# Tuning an antibody against a carrier domain-containing protein

The target is a carrier domain-containing protein from Enterobacterales.

Target sequence: MTSTNNYTKEEIKAQALKEYISWMESLLERPVAAGDNFLDVGGHSMIAISLNERIQNQYGLTLSMERLYNATLTEAFIAAH

Starting antibody Fv, numbered sequentially along each chain: VH: QVQLQQSDAELVKPGASVKISCKASGYTSTMGFLHWVKQKPEQGLEWIGYIFSFDGSTKYNEKFKGKATLTADKSSSTAYMQLNSLTSEDSAVYFCKMYPRDYWGQGTTLTVSS VL: DIVMTQSQKFMSTSLGNRVSVTCKASQNIITILAWFQQKPGQSPKTLIYSASTRYSGVPDRFTGSGSGTDFTLTINNVQSEDLAEYFCQQYYDSPYTFGGGTKLEIK

In silico complex, binder last:
Amino acid sequence: MTSTNNYTKEEIKAQALKEYISWMESLLERPVAAGDNFLDVGGHSMIAISLNERIQNQYGLTLSMERLYNATLTEAFIAAH
Amino acid sequence: QVQLQQSDAELVKPGASVKISCKASGYTSTMGFLHWVKQKPEQGLEWIGYIFSFDGSTKYNEKFKGKATLTADKSSSTAYMQLNSLTSEDSAVYFCKMYPRDYWGQGTTLTVSS
Amino acid sequence: DIVMTQSQKFMSTSLGNRVSVTCKASQNIITILAWFQQKPGQSPKTLIYSASTRYSGVPDRFTGSGSGTDFTLTINNVQSEDLAEYFCQQYYDSPYTFGGGTKLEIK
Repeated sequence: MTSTNNYTKEEIKAQALKEYISWMESLLERPVAAGDNFLDVGGHSMIAISLNERIQNQYGLTLSMERLYNATLTEAFIAAH
Repeated sequence: QVQLQQSDAELVKPGASVKISCKASGYTSTMGFLHWVKQKPEQGLEWIGYIFSFDGSTKYNEKFKGKATLTADKSSSTAYMQLNSLTSEDSAVYFCKMYPRDYWGQGTTLTVSS
Repeated sequence: DIVMTQSQKFMSTSLGNRVSVTCKASQNIITILAWFQQKPGQSPKTLIYSASTRYSGVPDRFTGSGSGTDFTLTINNVQSEDLAEYFCQQYYDSPYTFGGGTKLEIK
């Protein structure tokens, strides 16, 4: 019998980041990478409000608006609670 | 590509106030978080605070509360820093900045002299 | 407040050598750290952000490393134009504090 492993917090955040990037790419109609800054790729507060709510609902993660704007997408997710 | 253009150098008397501007230009539709930094000659850099252009919210280094007041005008993509009750300790170069990339203003030199 | 410490205030080296500038945070800041270069009379210039990511146009002889509390900027093959002061800054939590700086002299 193979045991079922729980996802680590790091694995959950990585999956959430991938989905967040996918949603951004769909909304902005351009490529987005994990190392990008939210504002540099065309992010704005209406997108952040909507997508951060989806992340909280689906993954239980609270993203910081300050960190989303001032750091990379990866850093915003690593620091999320 | 974002450029941050600051207002010209200021020479002012003690006790006065000054308002330094920082205009963002380029292909961005918003300023986001606009930060301010102080540098005195032969001294390090000090973070003053930021303003978030979306809702006007601010955060200050405790050392600068009451000294600095940050505002922004979204329609002109311009942030402002007002410095009150000026003394010689306020003589410095002041920079605006956006993180994380290399978006620094050119600096505004403030000289407070009697 | 997060204290950023650059233990070396001055460093002297020769052209072509390798130097390392260190920066220590008083608490875990993950990788949310930048390195700046400032030449006399100029604005600071971002070399590295996210501890190890070079900003566009920065020569690959500049490398950043570390995470948590201990960070290093390494300059390989030092060039004459590298005469500058180097600052670290954390942008993890306000106030976004700077290190005290390290002045690099090239002999």

All structures and binding effects here are computed predictions, not measurements.

## The heavy loops facing target S45 and D40

The first variant combines heavy F33V + F54E with light I32L. Heavy F33 rests against target M65, E66, Y69 and N70, heavy F54 against target S45 and I49, and light I32 against target R67 and E75. The combination is computed to be favorable and becomes the running best. Heavy V33 only grazes the surface, light L32 meets target E75 and I78, and heavy E54 hydrogen-bonds to the backbone and side chain of target S45. A carboxylate plausibly suits this polar helix end, though no replacement can be credited alone.

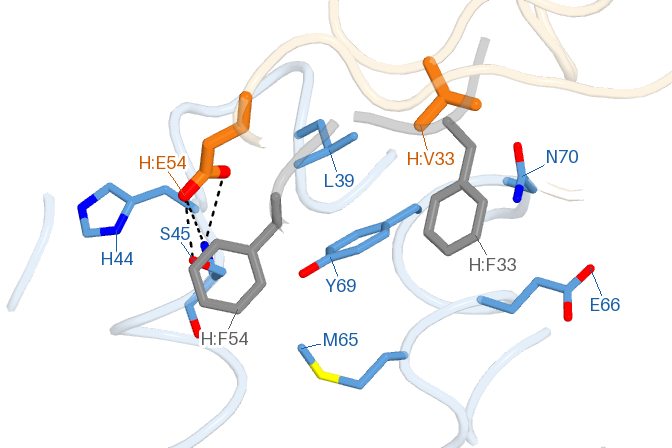
Heavy F33V + F54E near target H44, S45, M65, E66, Y69 and N70, with old side chains gray, new ones orange and target residues blue. These views use one predicted model apiece and draw its polar contacts as dashes; only those that persist from model to model count as bonds in the text.

Heavy R101F replaces an arginine that forms a salt bridge with target D40. It is predicted to be harmful and is dropped. The phenylalanine finds no stable partner, so the lost charge pair probably goes uncompensated.

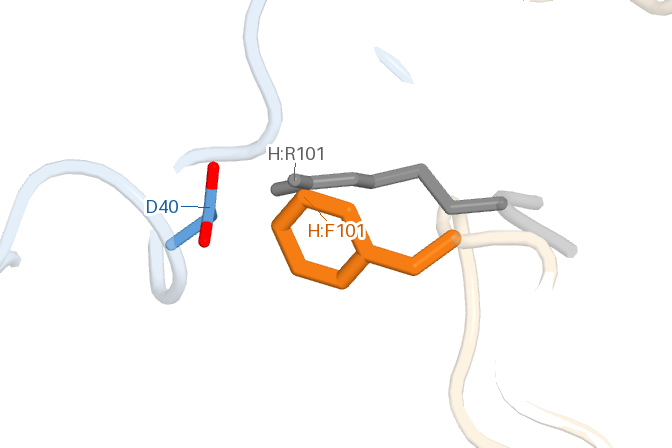
Heavy R101F beside target D40.

## Both chains along target Y69 to A79

Next, heavy F52W joins light S50A + D93Y. Heavy F52 lies against target L39 and Y69, light S50 hydrogen-bonds to target E75, and light D93 pairs with target R67. The variant is computed to be strongly unfavorable. No reliable binding pose emerges, so the bulkier ring and the removal of two polar partners are only suspects.

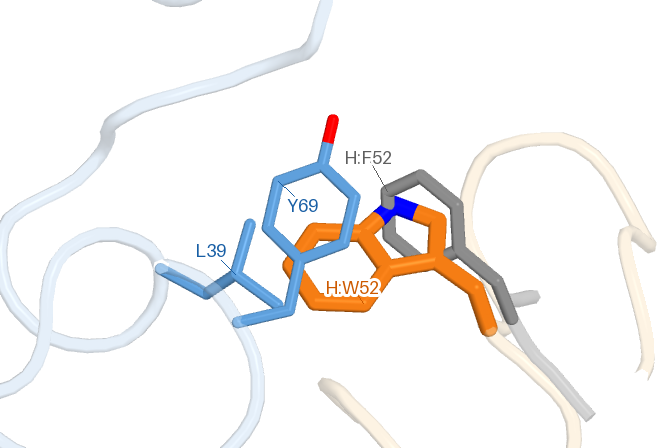
Heavy F52W, overlaid on the earlier design's pose, near target L39 and Y69.

In light T31S + L32F + S94P, the original threonine brushes target E75 and I78, the leucine sits against both, and the serine skims target E66. These replacements are predicted to be very harmful. Light P94 now leans on target E66, but light S31 and F32 lose target I78, and light I30 loses target A79. Poorer coverage of that hydrophobic patch may be responsible.

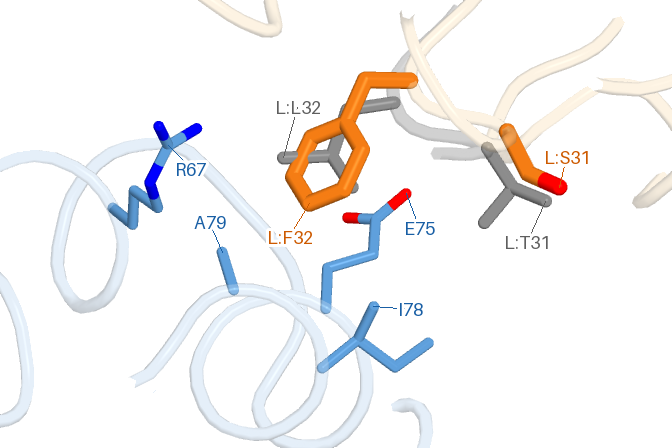
Light L32F + T31S with target R67, E75, I78 and A79.

Heavy S53P + P100R comes with light I30N. Heavy S53 has no lasting contact, heavy P100 touches target A71, and light I30 covers target I78 and A79. The set is computed to be highly unfavorable. Heavy R100 gains a salt bridge to target D40, but light N30 keeps only target I78, and heavy E54 loses its hydrogen bonds to target S45. The new charge pair apparently cannot repay those losses.

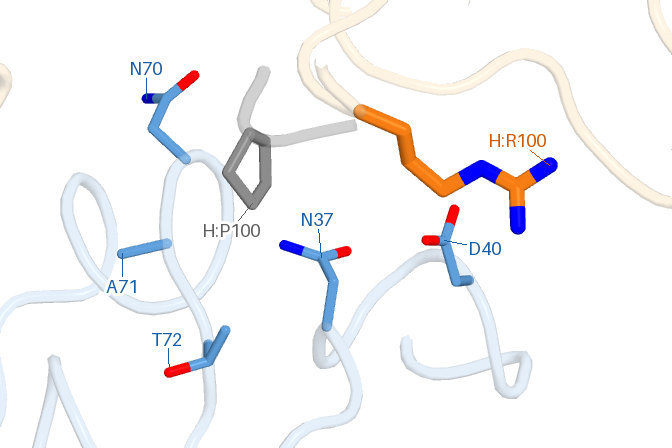
Heavy P100R among target N37, D40, N70, A71 and T72.

Heavy G32A with light L32A + S94T alters a glycine grazing target L39, the leucine on target E75 and I78, and the serine near target E66. This is predicted to be severely harmful, and the complex cannot be modelled confidently. Losing glycine's flexibility or leucine's bulk could matter, but the cause is unresolved.

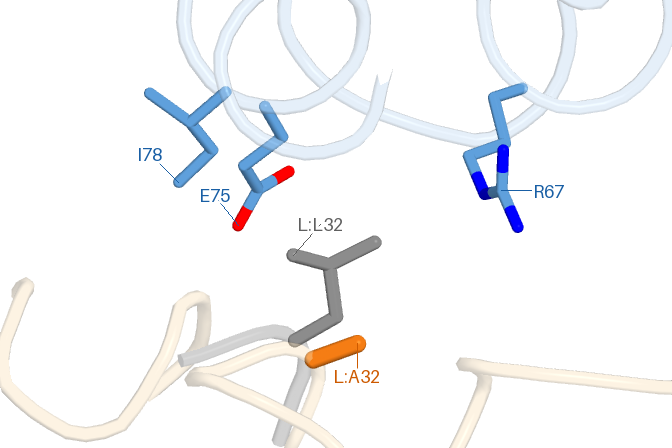
Light L32A, overlaid on the earlier design's pose, near target R67, E75 and I78.

Heavy V33S changes a valine in faint contact with target L39, Y69 and N70. The replacement is computed to be unfavorable. The serine hydrogen-bonds to target N70, while heavy P100 loses target A71. Burying a hydroxyl costs it its bonds to water, so the new bond may bring little net gain.

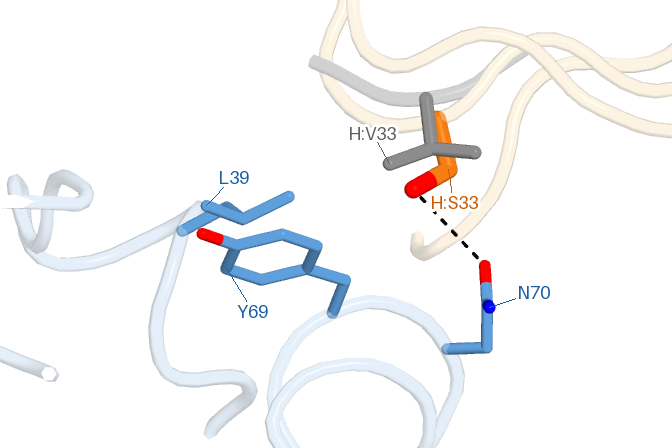
Heavy V33S with target L39, Y69 and N70.

Heavy V33F + F52N with light L32F changes the same valine, the ring on target L39 and Y69, and the leucine on target E75 and I78. Together they are predicted to be very harmful. Heavy F33 regains its starting contacts and light F32 adds target R67, but heavy N52 holds nothing steadily. The pose shifts and heavy E54 loses its backbone bond to target S45, suggesting that local gains come at the expense of overall fit.

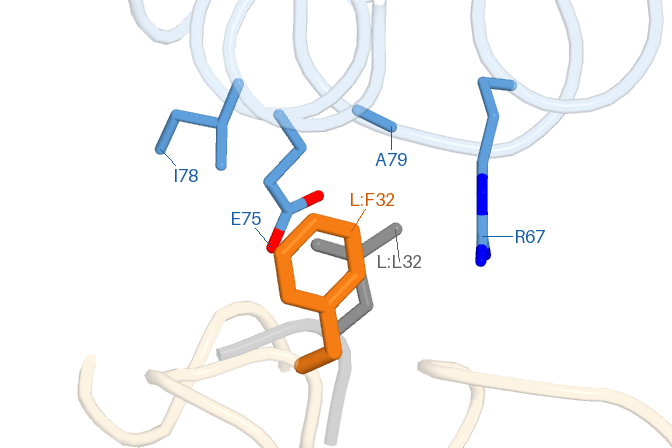
Light L32F against target R67, E75, I78 and A79.

## Around target D40 and E75

Heavy E54L + Y99L + R101T replaces the glutamate bonded to target S45, a tyrosine brushing target N37 and N70, and the arginine paired with target D40. Against the running best, still the first variant, it is computed to be strongly unfavorable. All three new side chains make only glancing contacts, so the missing polar bonds are the likely cost.

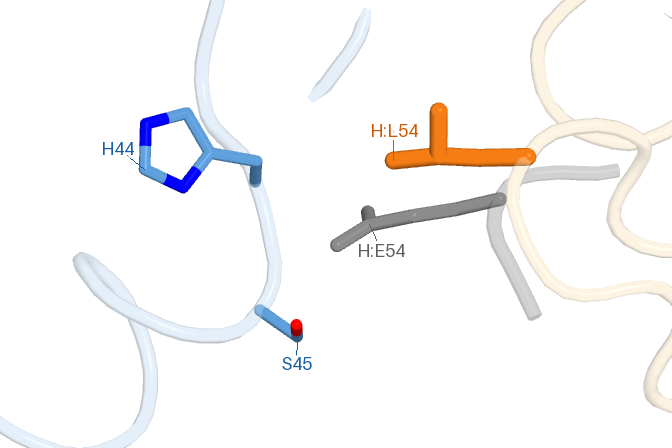
Heavy E54L beside target H44 and S45.

Light L32I restores the starting residue where leucine touches target E75 and I78. It is predicted to be helpful and becomes the running best. The isoleucine keeps only target E75, but heavy Y50 recovers a hydrogen bond to target E66 and light Y49 meets target T72. Branching nearer the backbone may seat both chains better.

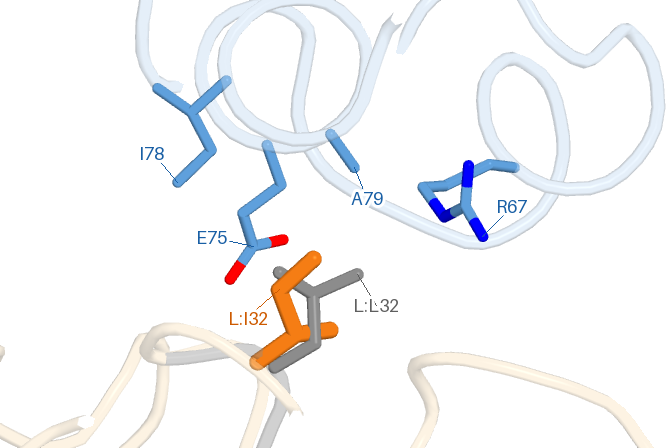
Light L32I with target R67, E75, I78 and A79.

Heavy V33F + R101F + Y103R changes the loosely fitting valine, the arginine paired with target D40, and a tyrosine without steady contact. The trio is computed to be favorable and is carried forward. Heavy F33 covers target E66, Y69 and N70, heavy F101 lies on target N37 and T72, and heavy R103 takes over the salt bridge to target D40. That handover probably explains why heavy R101F, costly alone, is accommodated here.

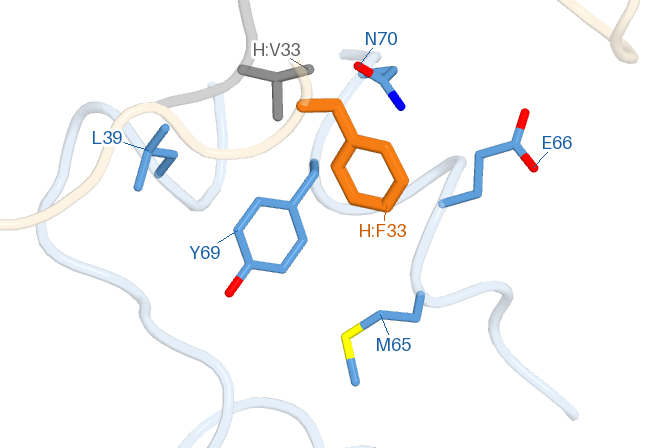
Heavy V33F among target L39, M65, E66, Y69 and N70.

## Near target L39 and the A71–T72 loop

Heavy T30V replaces a threonine that just reaches target L39. It is predicted to be harmless but essentially neutral, so the running best stays. Valine sits more fully against that leucine, apparently too small a gain to matter.

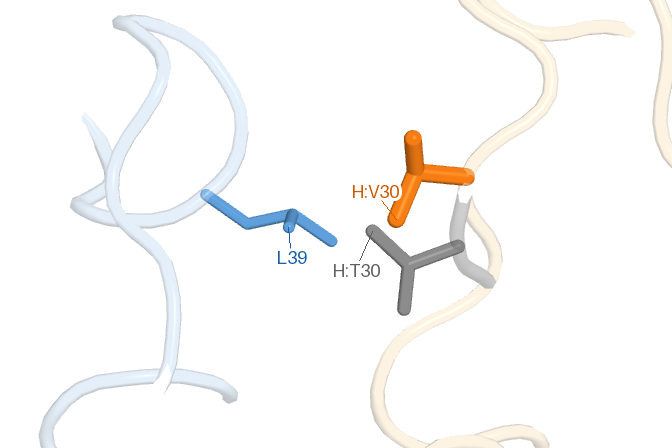
Heavy T30V beside target L39.

Heavy P100I exchanges a proline now nestled against target N37, N70 and A71. This single replacement is computed to be highly unfavorable, leaving no dependable pose. Proline's compact ring restricts the backbone and may hold the loop in its binding shape.

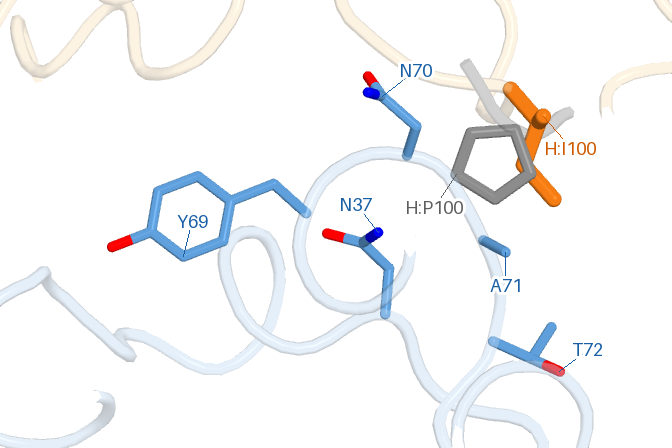
Heavy P100I, overlaid on the earlier design's pose, near target N37, Y69, N70, A71 and T72.

Heavy Y99F + F101I + R103A alters the tyrosine on target N70, the ring on target N37 and T72, and the arginine paired with target D40. The variant is predicted to be severely harmful, and its placement is uncertain. Alanine cannot form the salt bridge, a plausible cause, though the other replacements may contribute.

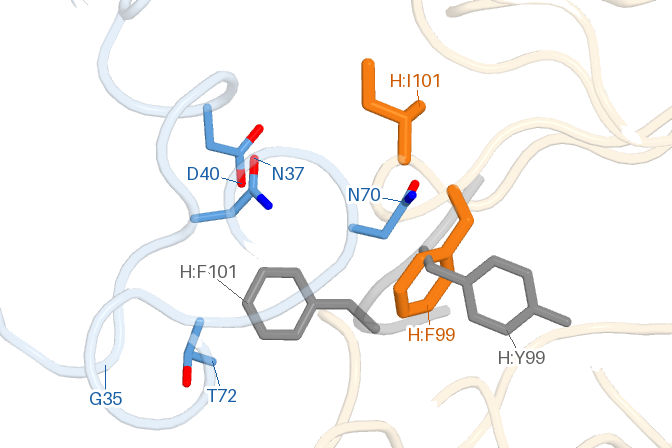
Heavy Y99F + F101I, overlaid on the earlier design's pose, near target G35, N37, D40, N70 and T72.

Light Y49V + S50T + S94A changes a framework tyrosine on target T72, the serine bonded to target E75, and the serine skimming target E66. It is computed to be strongly unfavorable. Without a trustworthy pose, contacts cannot explain why, though two adjacent branched residues might disturb the local fit.

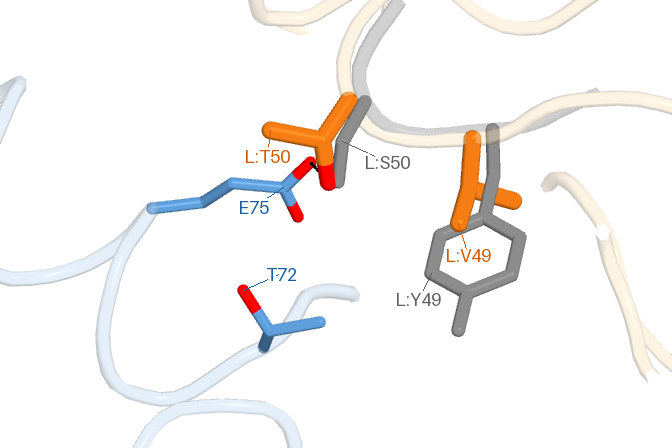
Light S50T + Y49V, overlaid on the earlier design's pose, near target T72 and E75.

## The whole interface

The best design carries heavy F54E + R101F + Y103R, with heavy F33 and light I32 back as they began. It is predicted to bind far better than the start.

Final sequence: VH: QVQLQQSDAELVKPGASVKISCKASGYTSTMGFLHWVKQKPEQGLEWIGYIFSEDGSTKYNEKFKGKATLTADKSSSTAYMQLNSLTSEDSAVYFCKMYPFDRWGQGTTLTVSS VL: DIVMTQSQKFMSTSLGNRVSVTCKASQNIITILAWFQQKPGQSPKTLIYSASTRYSGVPDRFTGSGSGTDFTLTINNVQSEDLAEYFCQQYYDSPYTFGGGTKLEIK

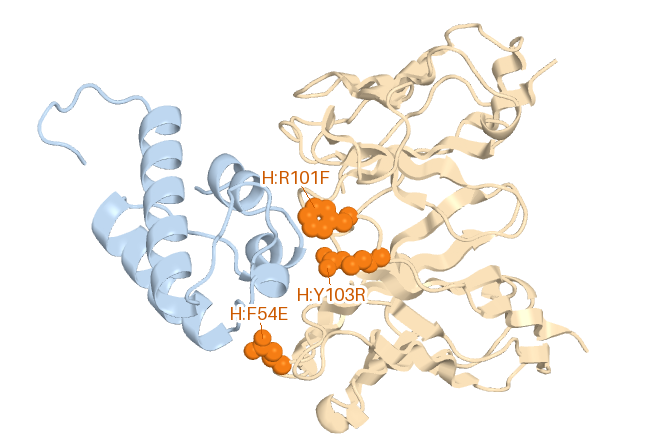
The final complex, with the target pale blue, the antibody pale orange and side chains differing from the start as orange spheres.

The predictions favor a closely fitted center over target E66, Y69, N70 and A71: aromatic rings at heavy 33, 52 and 99, proline at heavy 100, and hydrogen bonds from heavy H35, heavy Y50 and light Y96. Around it, they favor glutamate at heavy 54 for target S45 and an arginine for target D40, which at heavy 103 leaves heavy F101 free to cover target N37 and T72. In the preferred light chain, I30 covers target I78 and A79, while light I32, S50 and Y91 meet target E75 and light D93 pairs with target R67. Most of these positions are not tested singly.

The predictions argue against leaving target D40 unpaired, replacing heavy P100, putting serine at heavy 33, or giving up snug nonpolar contacts for one new polar bond.